The target was the putative septation protein SpoVG from Eubacteriales.

Target sequence: MEITDIKIRKIITEGRLRAVVSVTLDNMLAVHDIKVVQGDERLFVAMPSRKDESGVFRDIVHPISPAARQMFEQQILEAYSQHLALLEAEESAHDALV

Starting minibinder sequence: SSDLAARMLDLLKDYGFDPEPYRGKSARQILDAFARVLRASGDHSVDALSLKDHFKVLIEEAEQ

Computed backbone of the complex, before any changes:
Amino acid sequence: MEITDIKIRKIITEGRLRAVVSVTLDNMLAVHDIKVVQGDERLFVAMPSRKDESGVFRDIVHPISPAARQMFEQQILEAYSQHLALLEAEESAHDALV
Amino acid sequence: SSDLAARMLDLLKDYGFDPEPYRGKSARQILDAFARVLRASGDHSVDALSLKDHFKVLIEEAEQ
């Protein structure tokens, strides 16, 4: 199974939430509301969650092995970093034209 | 908080850690015990550090 597309839907600059992300799996399934979060020491990825019938938040889509979790986190964080670099480049180009 | 502890047990499993030593503990107790295990074992892996930070953020959000 492969991540075939990653879209950074929003960038947030205050607090711990840094991005809202959607991924496409095998060009067949979209997963929305994935979050990039700033921890104390590093960024990490939180999968979408919802309250269950007991009122407990549980991930509704998530990797079920350490290898799968590492793959998702690595690719999503790399896409986030690239997206920020593109935004910074666009801001610099825009500022240079003023 | 007992709701948050259940979610933290799910995350332990997903990150490849055995949740059983943590069952029955509060959210804060799980974080403290997990951090102690990592220190004692010298585990500085990306997975372990990411899970610890994930736990800290969940607890912080629950306290707001």

Nothing here was measured: every structure and every effect on binding is a computed prediction.

The first design put S50->Q and V57->D into the starting binder, and computed binding went down sharply. Binder S50 had hydrogen-bonded to target E73, while binder V57 had rested against target R16, V37 and F44. The variant could not be placed reliably, but a carboxylate would plausibly be costly on that largely nonpolar patch. The starting sequence remained the template, meaning the best design so far, on which further edits were made.

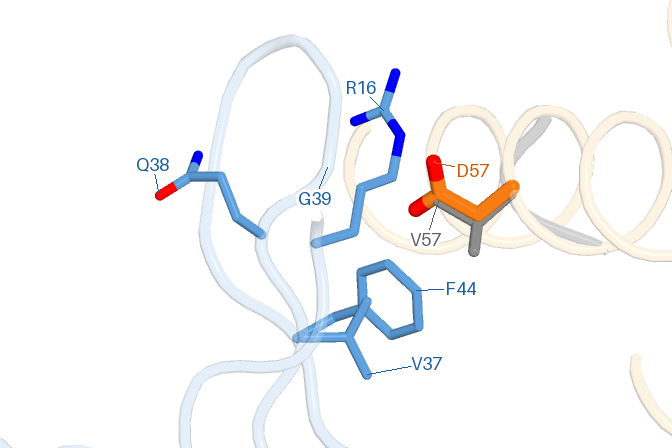
V57->D overlaid on the earlier pose near target R16, V37 and F44, with the old side chain gray, the new one orange and target residues blue. In every panel, a dashed line is a polar contact in that particular model; the text counts only contacts that most of the models share.

D3->A with D14->Q was predicted to stabilize the complex. In the binder's first helix, D14 had hydrogen-bonded to target H62 but sat near the like charge of target D59. Glutamine stayed against H62, hydrogen-bonded to D59 and used its backbone to bond to target R69. Binder A3 only grazed target V56, where the aspartate had packed. Replacing repulsion with a hydrogen bond was the likeliest benefit, although neither edit was tested alone. Both entered the template.

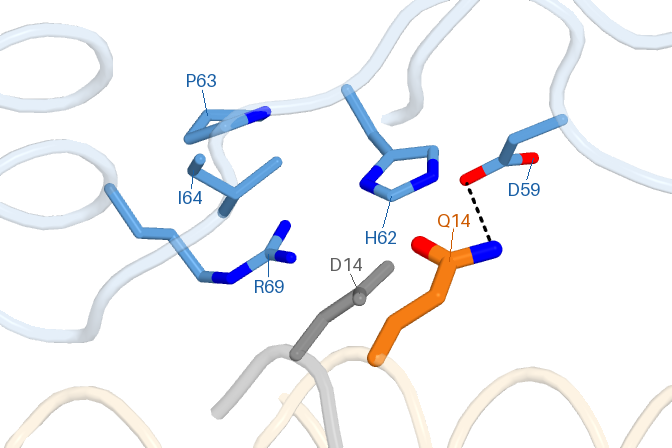
D14->Q beside target D59, H62 and R69.

With L11->E and D53->E, the design was far inferior by the score. Binder L11 had made glancing contact with target D59, and binder D53 had fitted against target G39, D40 and F44 while hydrogen-bonding to the backbone of target D40 and E41. No trustworthy pose emerged. A new acid near D59 or a longer side chain at the loop could have been responsible, and both edits were dropped.

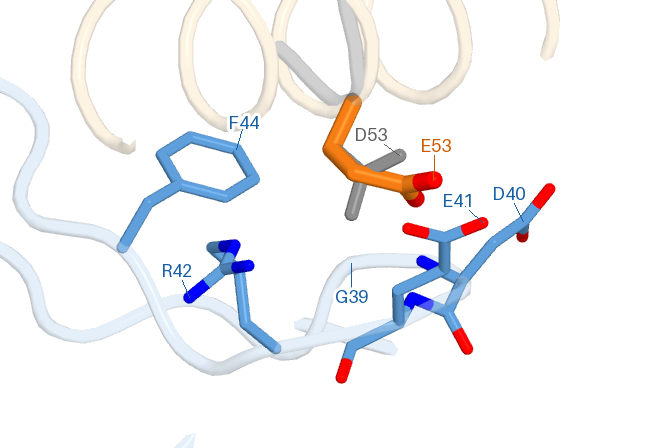
D53->E superimposed on the earlier pose, with target G39 through R42 and F44.

Next came V37->S and S50->T, and the modelled interaction got stronger. Binder position 37, in the second helix, had no steady contact with the target before or after. In the third helix, position 50 exchanged its hydrogen bond to target E73 for packing against target F44, an aromatic surface that may suit threonine's extra methyl group. Binder A3 also settled onto target V56. The two edits shared the credit and were carried forward.

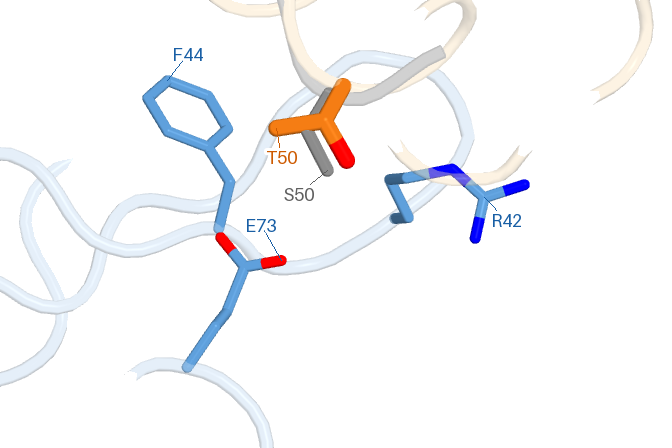
S50->T among target R42, F44 and E73.

Y15->F and V57->L were predicted to diminish binding greatly. Phenylalanine lay against target R69 as tyrosine had, while leucine kept target R16 and V37 but lost F44. Elsewhere, binder D53 lost its hydrogen bonds to the backbone of target E41 and R42, and binder A3 left target V56. Even these conservative edits seemed to shift how the helices sat, perhaps because leucine reaches farther than valine. The template was unchanged.

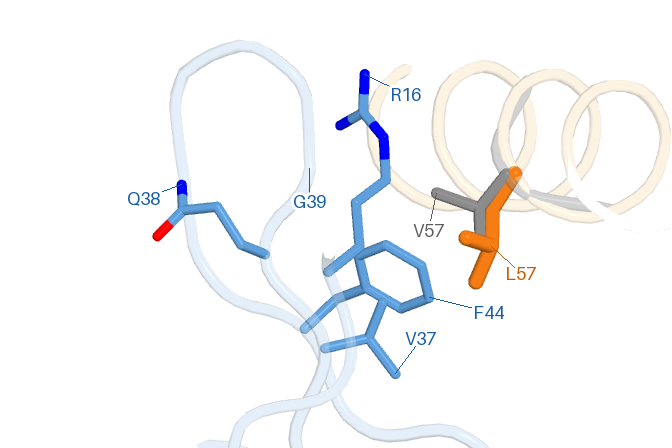
V57->L with target R16, V37 and F44.

Computed binding went down with D10->E and L49->Y. Binder D10 had formed a salt bridge with target R58, whereas the longer glutamate lay against target H62. Tyrosine preserved leucine's contact with target R42. Binder Q14 also switched its hydrogen bond from target D59 to H62, and binder D47 came near the like charge of target E73. Keeping a charge had not kept its salt bridge, which may explain part of the decline. Neither edit was retained.

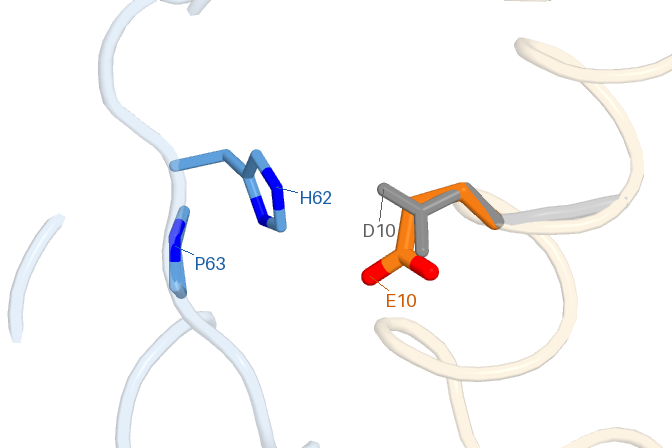
D10->E near target H62 and P63, with the old binder overlaid on the new pose.

The design carrying A6->Q and E60->D was inferior by the score. Binder position 6 still leaned on target V56, and the shorter acid at binder position 60 still formed a salt bridge with target R16. The contacts therefore did not explain the result, and the template stayed as it was.

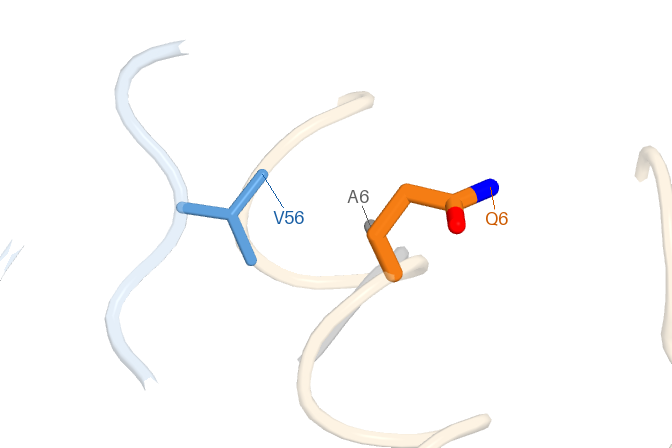
A6->Q next to target V56.

L12->F together with K13->P was predicted to boost binding. Neither original residue had a steady contact with the target, nor did the new phenylalanine, and proline merely brushed target P66. Direct contacts offered little explanation. Proline restricts the backbone and often disturbs a helix, so an effect on the shape of the binder's first helix was conceivable, but unproven. Both edits joined the template.

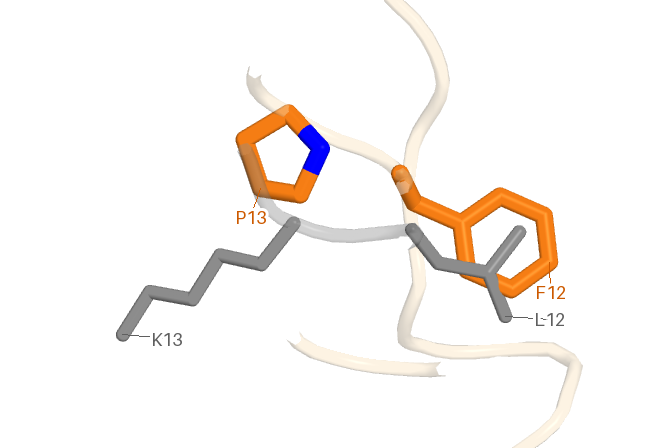
L12->F and K13->P, with no target residue near enough to be drawn.

Y15->V and T50->D were predicted to destabilize the complex severely. In the template, binder Y15 lay against target R69, and binder T50 against target R42 and F44. The variant had no dependable pose. Valine may have been too short to replace the ring, and aspartate would have brought a charge beside F44 and near target E73, where neutral serine and threonine had been accommodated. The pair was set aside.

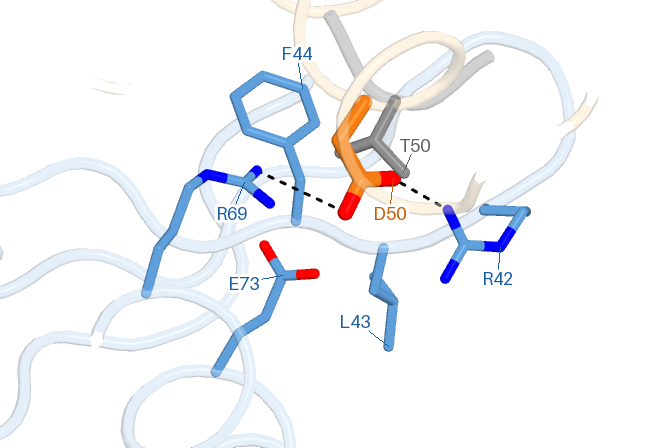
T50->D with target R42, F44, R69 and E73.

After R7->Y and P13->F, the modelled interaction got much weaker. Binder R7 had packed against target F57, hydrogen-bonded to its backbone and formed a salt bridge with target D59. Tyrosine touched target F57, R58 and D59 and hydrogen-bonded to D59, but supplied neither the charge nor the backbone bond. Binder F13 found no lasting contact. Broader packing apparently could not replace arginine's polar interactions, though removing the proline may also have mattered. The template kept R7 and P13.

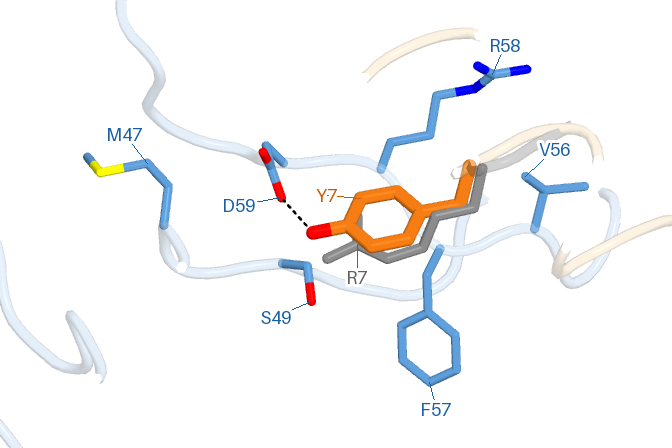
R7->Y alongside target F57, R58 and D59.

Combining A6->E with D53->L sent computed binding far down. Binder E6 stayed on target V56 and added a salt bridge to target R58. Leucine lay against target D40, R42 and F44, but could not reproduce aspartate's hydrogen bonds to the backbone of target D40, E41 and R42. Target R42 gained hydrogen bonds from binder V46 and T50 while losing its packing with binder L49. Releasing the loop backbone probably outweighed the additions, and neither edit was kept.

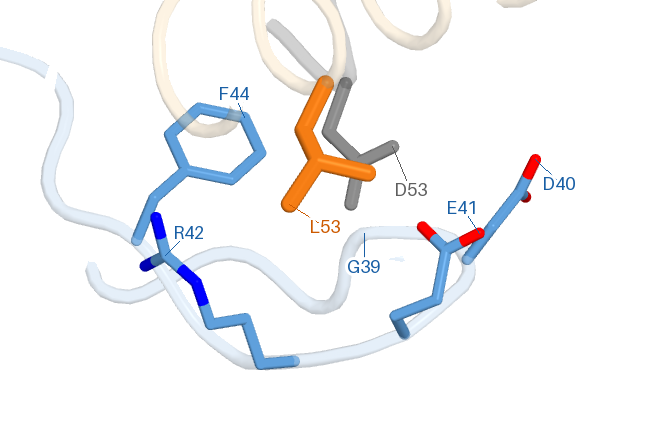
D53->L at target G39 through R42 and F44.

Q14->S paired with Y15->W was far inferior by the score. Serine retained the backbone hydrogen bond to target R69 but lost glutamine's contacts with target D59 and H62. Tryptophan still lay on R69. Farther away, binder D53 came off target F44 and binder H54 off target A46. Shorter reach at position 14, extra bulk at 15, or both may have disturbed the fit, despite a new hydrogen bond from binder R7 to target S49. The template stood.

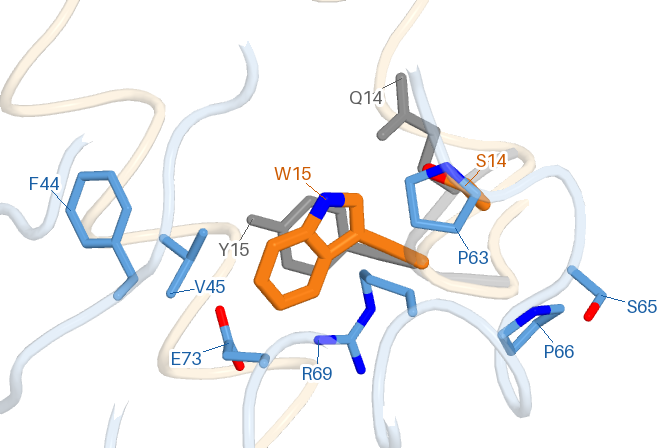
Q14->S and Y15->W near target F44, P63, P66 and R69.

The next design, R7->V with L11->F, was predicted to diminish binding steeply. Its position on the target was too uncertain to read new contacts. Valine could not have supplied the salt bridge from binder R7 to target D59 or the side-chain hydrogen bond to target F57. Phenylalanine might also have crowded D59, which binder L11 had only skimmed. Both edits were discarded.

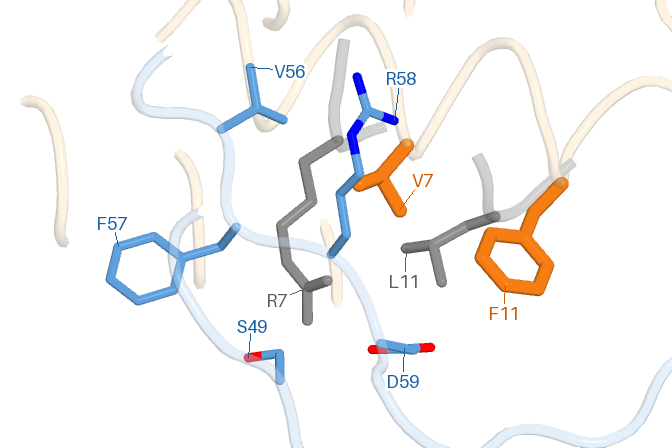
R7->V and L11->F placed on the earlier pose, near target F57, R58 and D59.

With D47->S and K56->Y, the modelled interaction got weaker. Binder D47 had formed a salt bridge with target R69 and a hydrogen bond with target Q70, whereas serine scarcely reached target P66. Tyrosine replaced the salt bridge between binder K56 and target D40 with simple packing. New hydrogen bonds from binder Q14 and Y15 to R69 apparently did not make up for the third helix's lost charge pairing, so the template was retained.

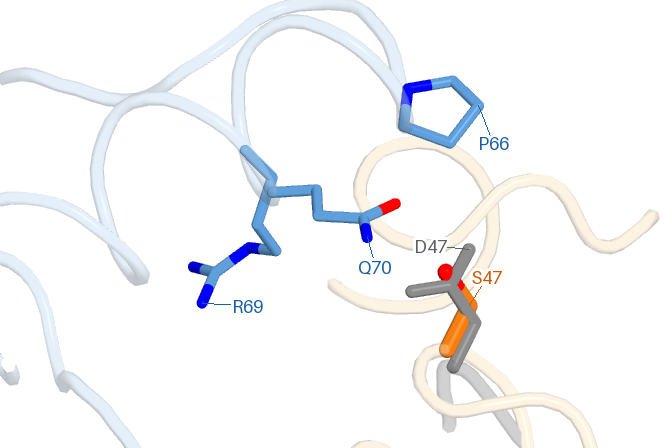
D47->S beside target P66, R69 and Q70.

A3->S and E60->N were predicted to destabilize the complex greatly. Binder A3 had sat against target V56, and binder E60 had paired with the positive charge of target R16. Serine is more polar than alanine and asparagine has no charge, so contacts near both ends of the binder may have suffered. Without a credible pose, this remained conjecture. Neither edit went forward.

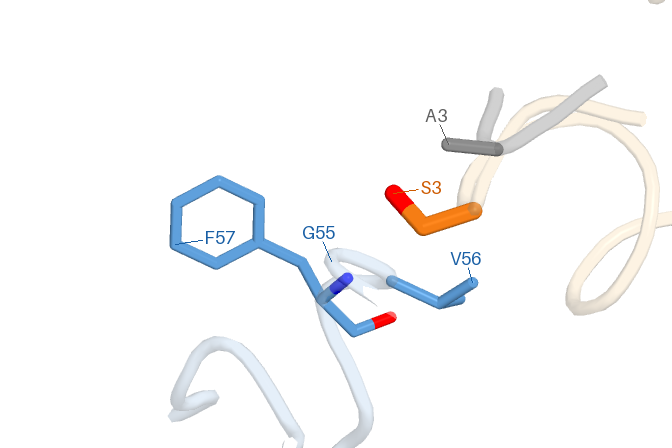
A3->S overlaid on the earlier pose by target G55, V56 and F57.

For R7->H with Q14->R, computed binding went down by a large margin. Both original binder residues had engaged target D59, R7 through a salt bridge and Q14 through a hydrogen bond. Histidine is shorter than arginine and mostly uncharged at neutral pH, making it a doubtful substitute. No reliable arrangement was found, however, and this design alone could not separate the edits. The template did not change.

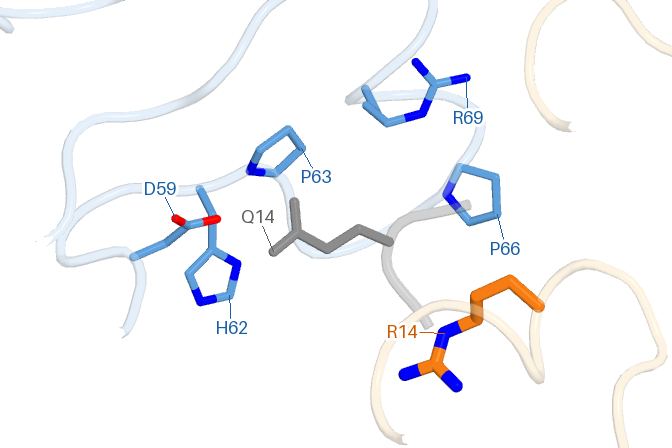
Q14->R superimposed on the earlier pose, with target D59, H62 and R69.

When Q14->R was combined with A6->F, computed binding stayed about the same. Binder R14 formed a salt bridge with target D59 and kept the contacts with target H62 and R69. Binder F6 lost alanine's packing on target V56 and only grazed target R58, while binder D47, D53 and H54 gave up some contact. Gains and losses may have cancelled, and the template was kept. Tolerance of arginine here pointed to R7->H as the likelier problem in the preceding design.

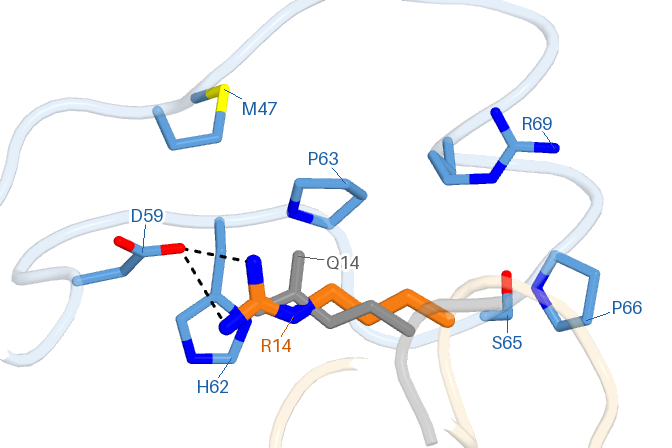
Q14->R among target D59, H62, P63 and R69.

A3->G with D53->E was roughly level with the template by the score. Glycine hardly touched target V56, and binder A6 lost its packing there too. Glutamate preserved the hydrogen bonds to the backbone of target D40, E41 and R42 and added a salt bridge to R42, although it left target F44 and lay near the like charge of E41. Either acid thus seemed able to hold this loop, casting suspicion on L11->E in the earlier pairing with D53->E. Neither edit was adopted.

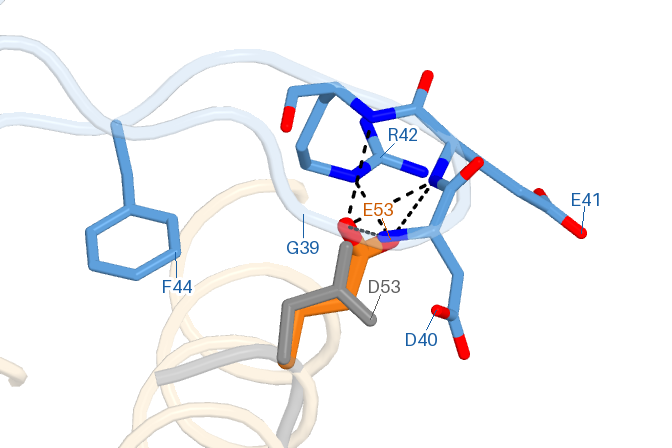
D53->E with target G39, D40, E41 and R42.

D47->S and H54->D made the modelled interaction much weaker. Binder H54 had nestled against target F44 and A46, and binder D47 had engaged target R69 and Q70. The variant gave no convincing pose. Because the earlier design containing D47->S had declined less, placing an aspartate on the nonpolar F44 and A46 surface was the probable extra cost. Both edits were left out.

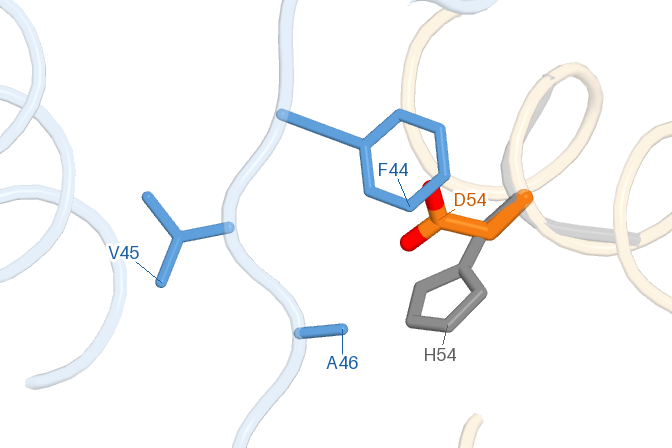
H54->D placed on the earlier pose beside target F44, V45 and A46.

The best design overall carried D3->A, L12->F, K13->P, D14->Q, V37->S and S50->T. It was far superior to the start by the score, and its interface was predicted with confidence.

Final sequence: SSALAARMLDLFPQYGFDPEPYRGKSARQILDAFARSLRASGDHSVDALTLKDHFKVLIEEAEQ

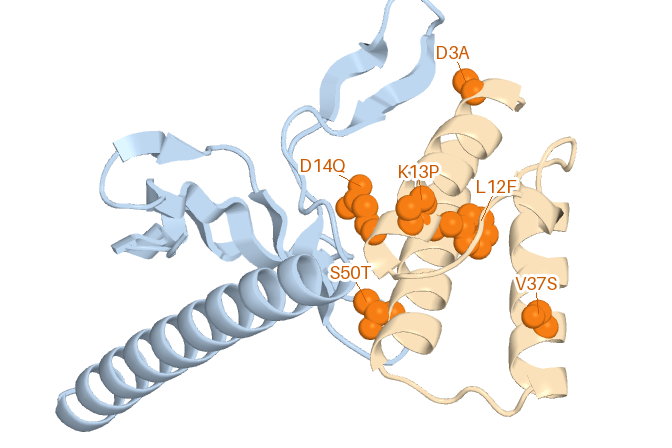
The whole final complex, with the target pale blue, the binder pale orange and side chains that differ from the start as orange spheres.

The predictions favored a binder that met SpoVG with its first and third helices, although the paired edits left each position's preference an inference. On the first helix, they favored alanines at 3 and 6 against target V56, arginine at 7 for target F57 and D59, and aspartate at 10 for target R58. Binder position 14 suited a long hydrogen-bond donor facing target D59, with glutamine retained and arginine tolerated, and position 15 suited tyrosine against target R69. Binder F12, P13 and S37 came with predicted gains but had no clear role in contact.

On the third helix, the predictions favored threonine at 50, histidine at 54 and valine at 57 around target F44, with leucine at 49 against target R42. They also favored an acid at binder position 53 to hold the backbone of target D40 through R42, and salt bridges from binder D47, K56 and E60 to target R69, D40 and R16, respectively. They argued against acids facing target D59 or the nonpolar patch around target F44, against replacing binder R7 or Y15, and against trading salt bridges or backbone hydrogen bonds for packing alone.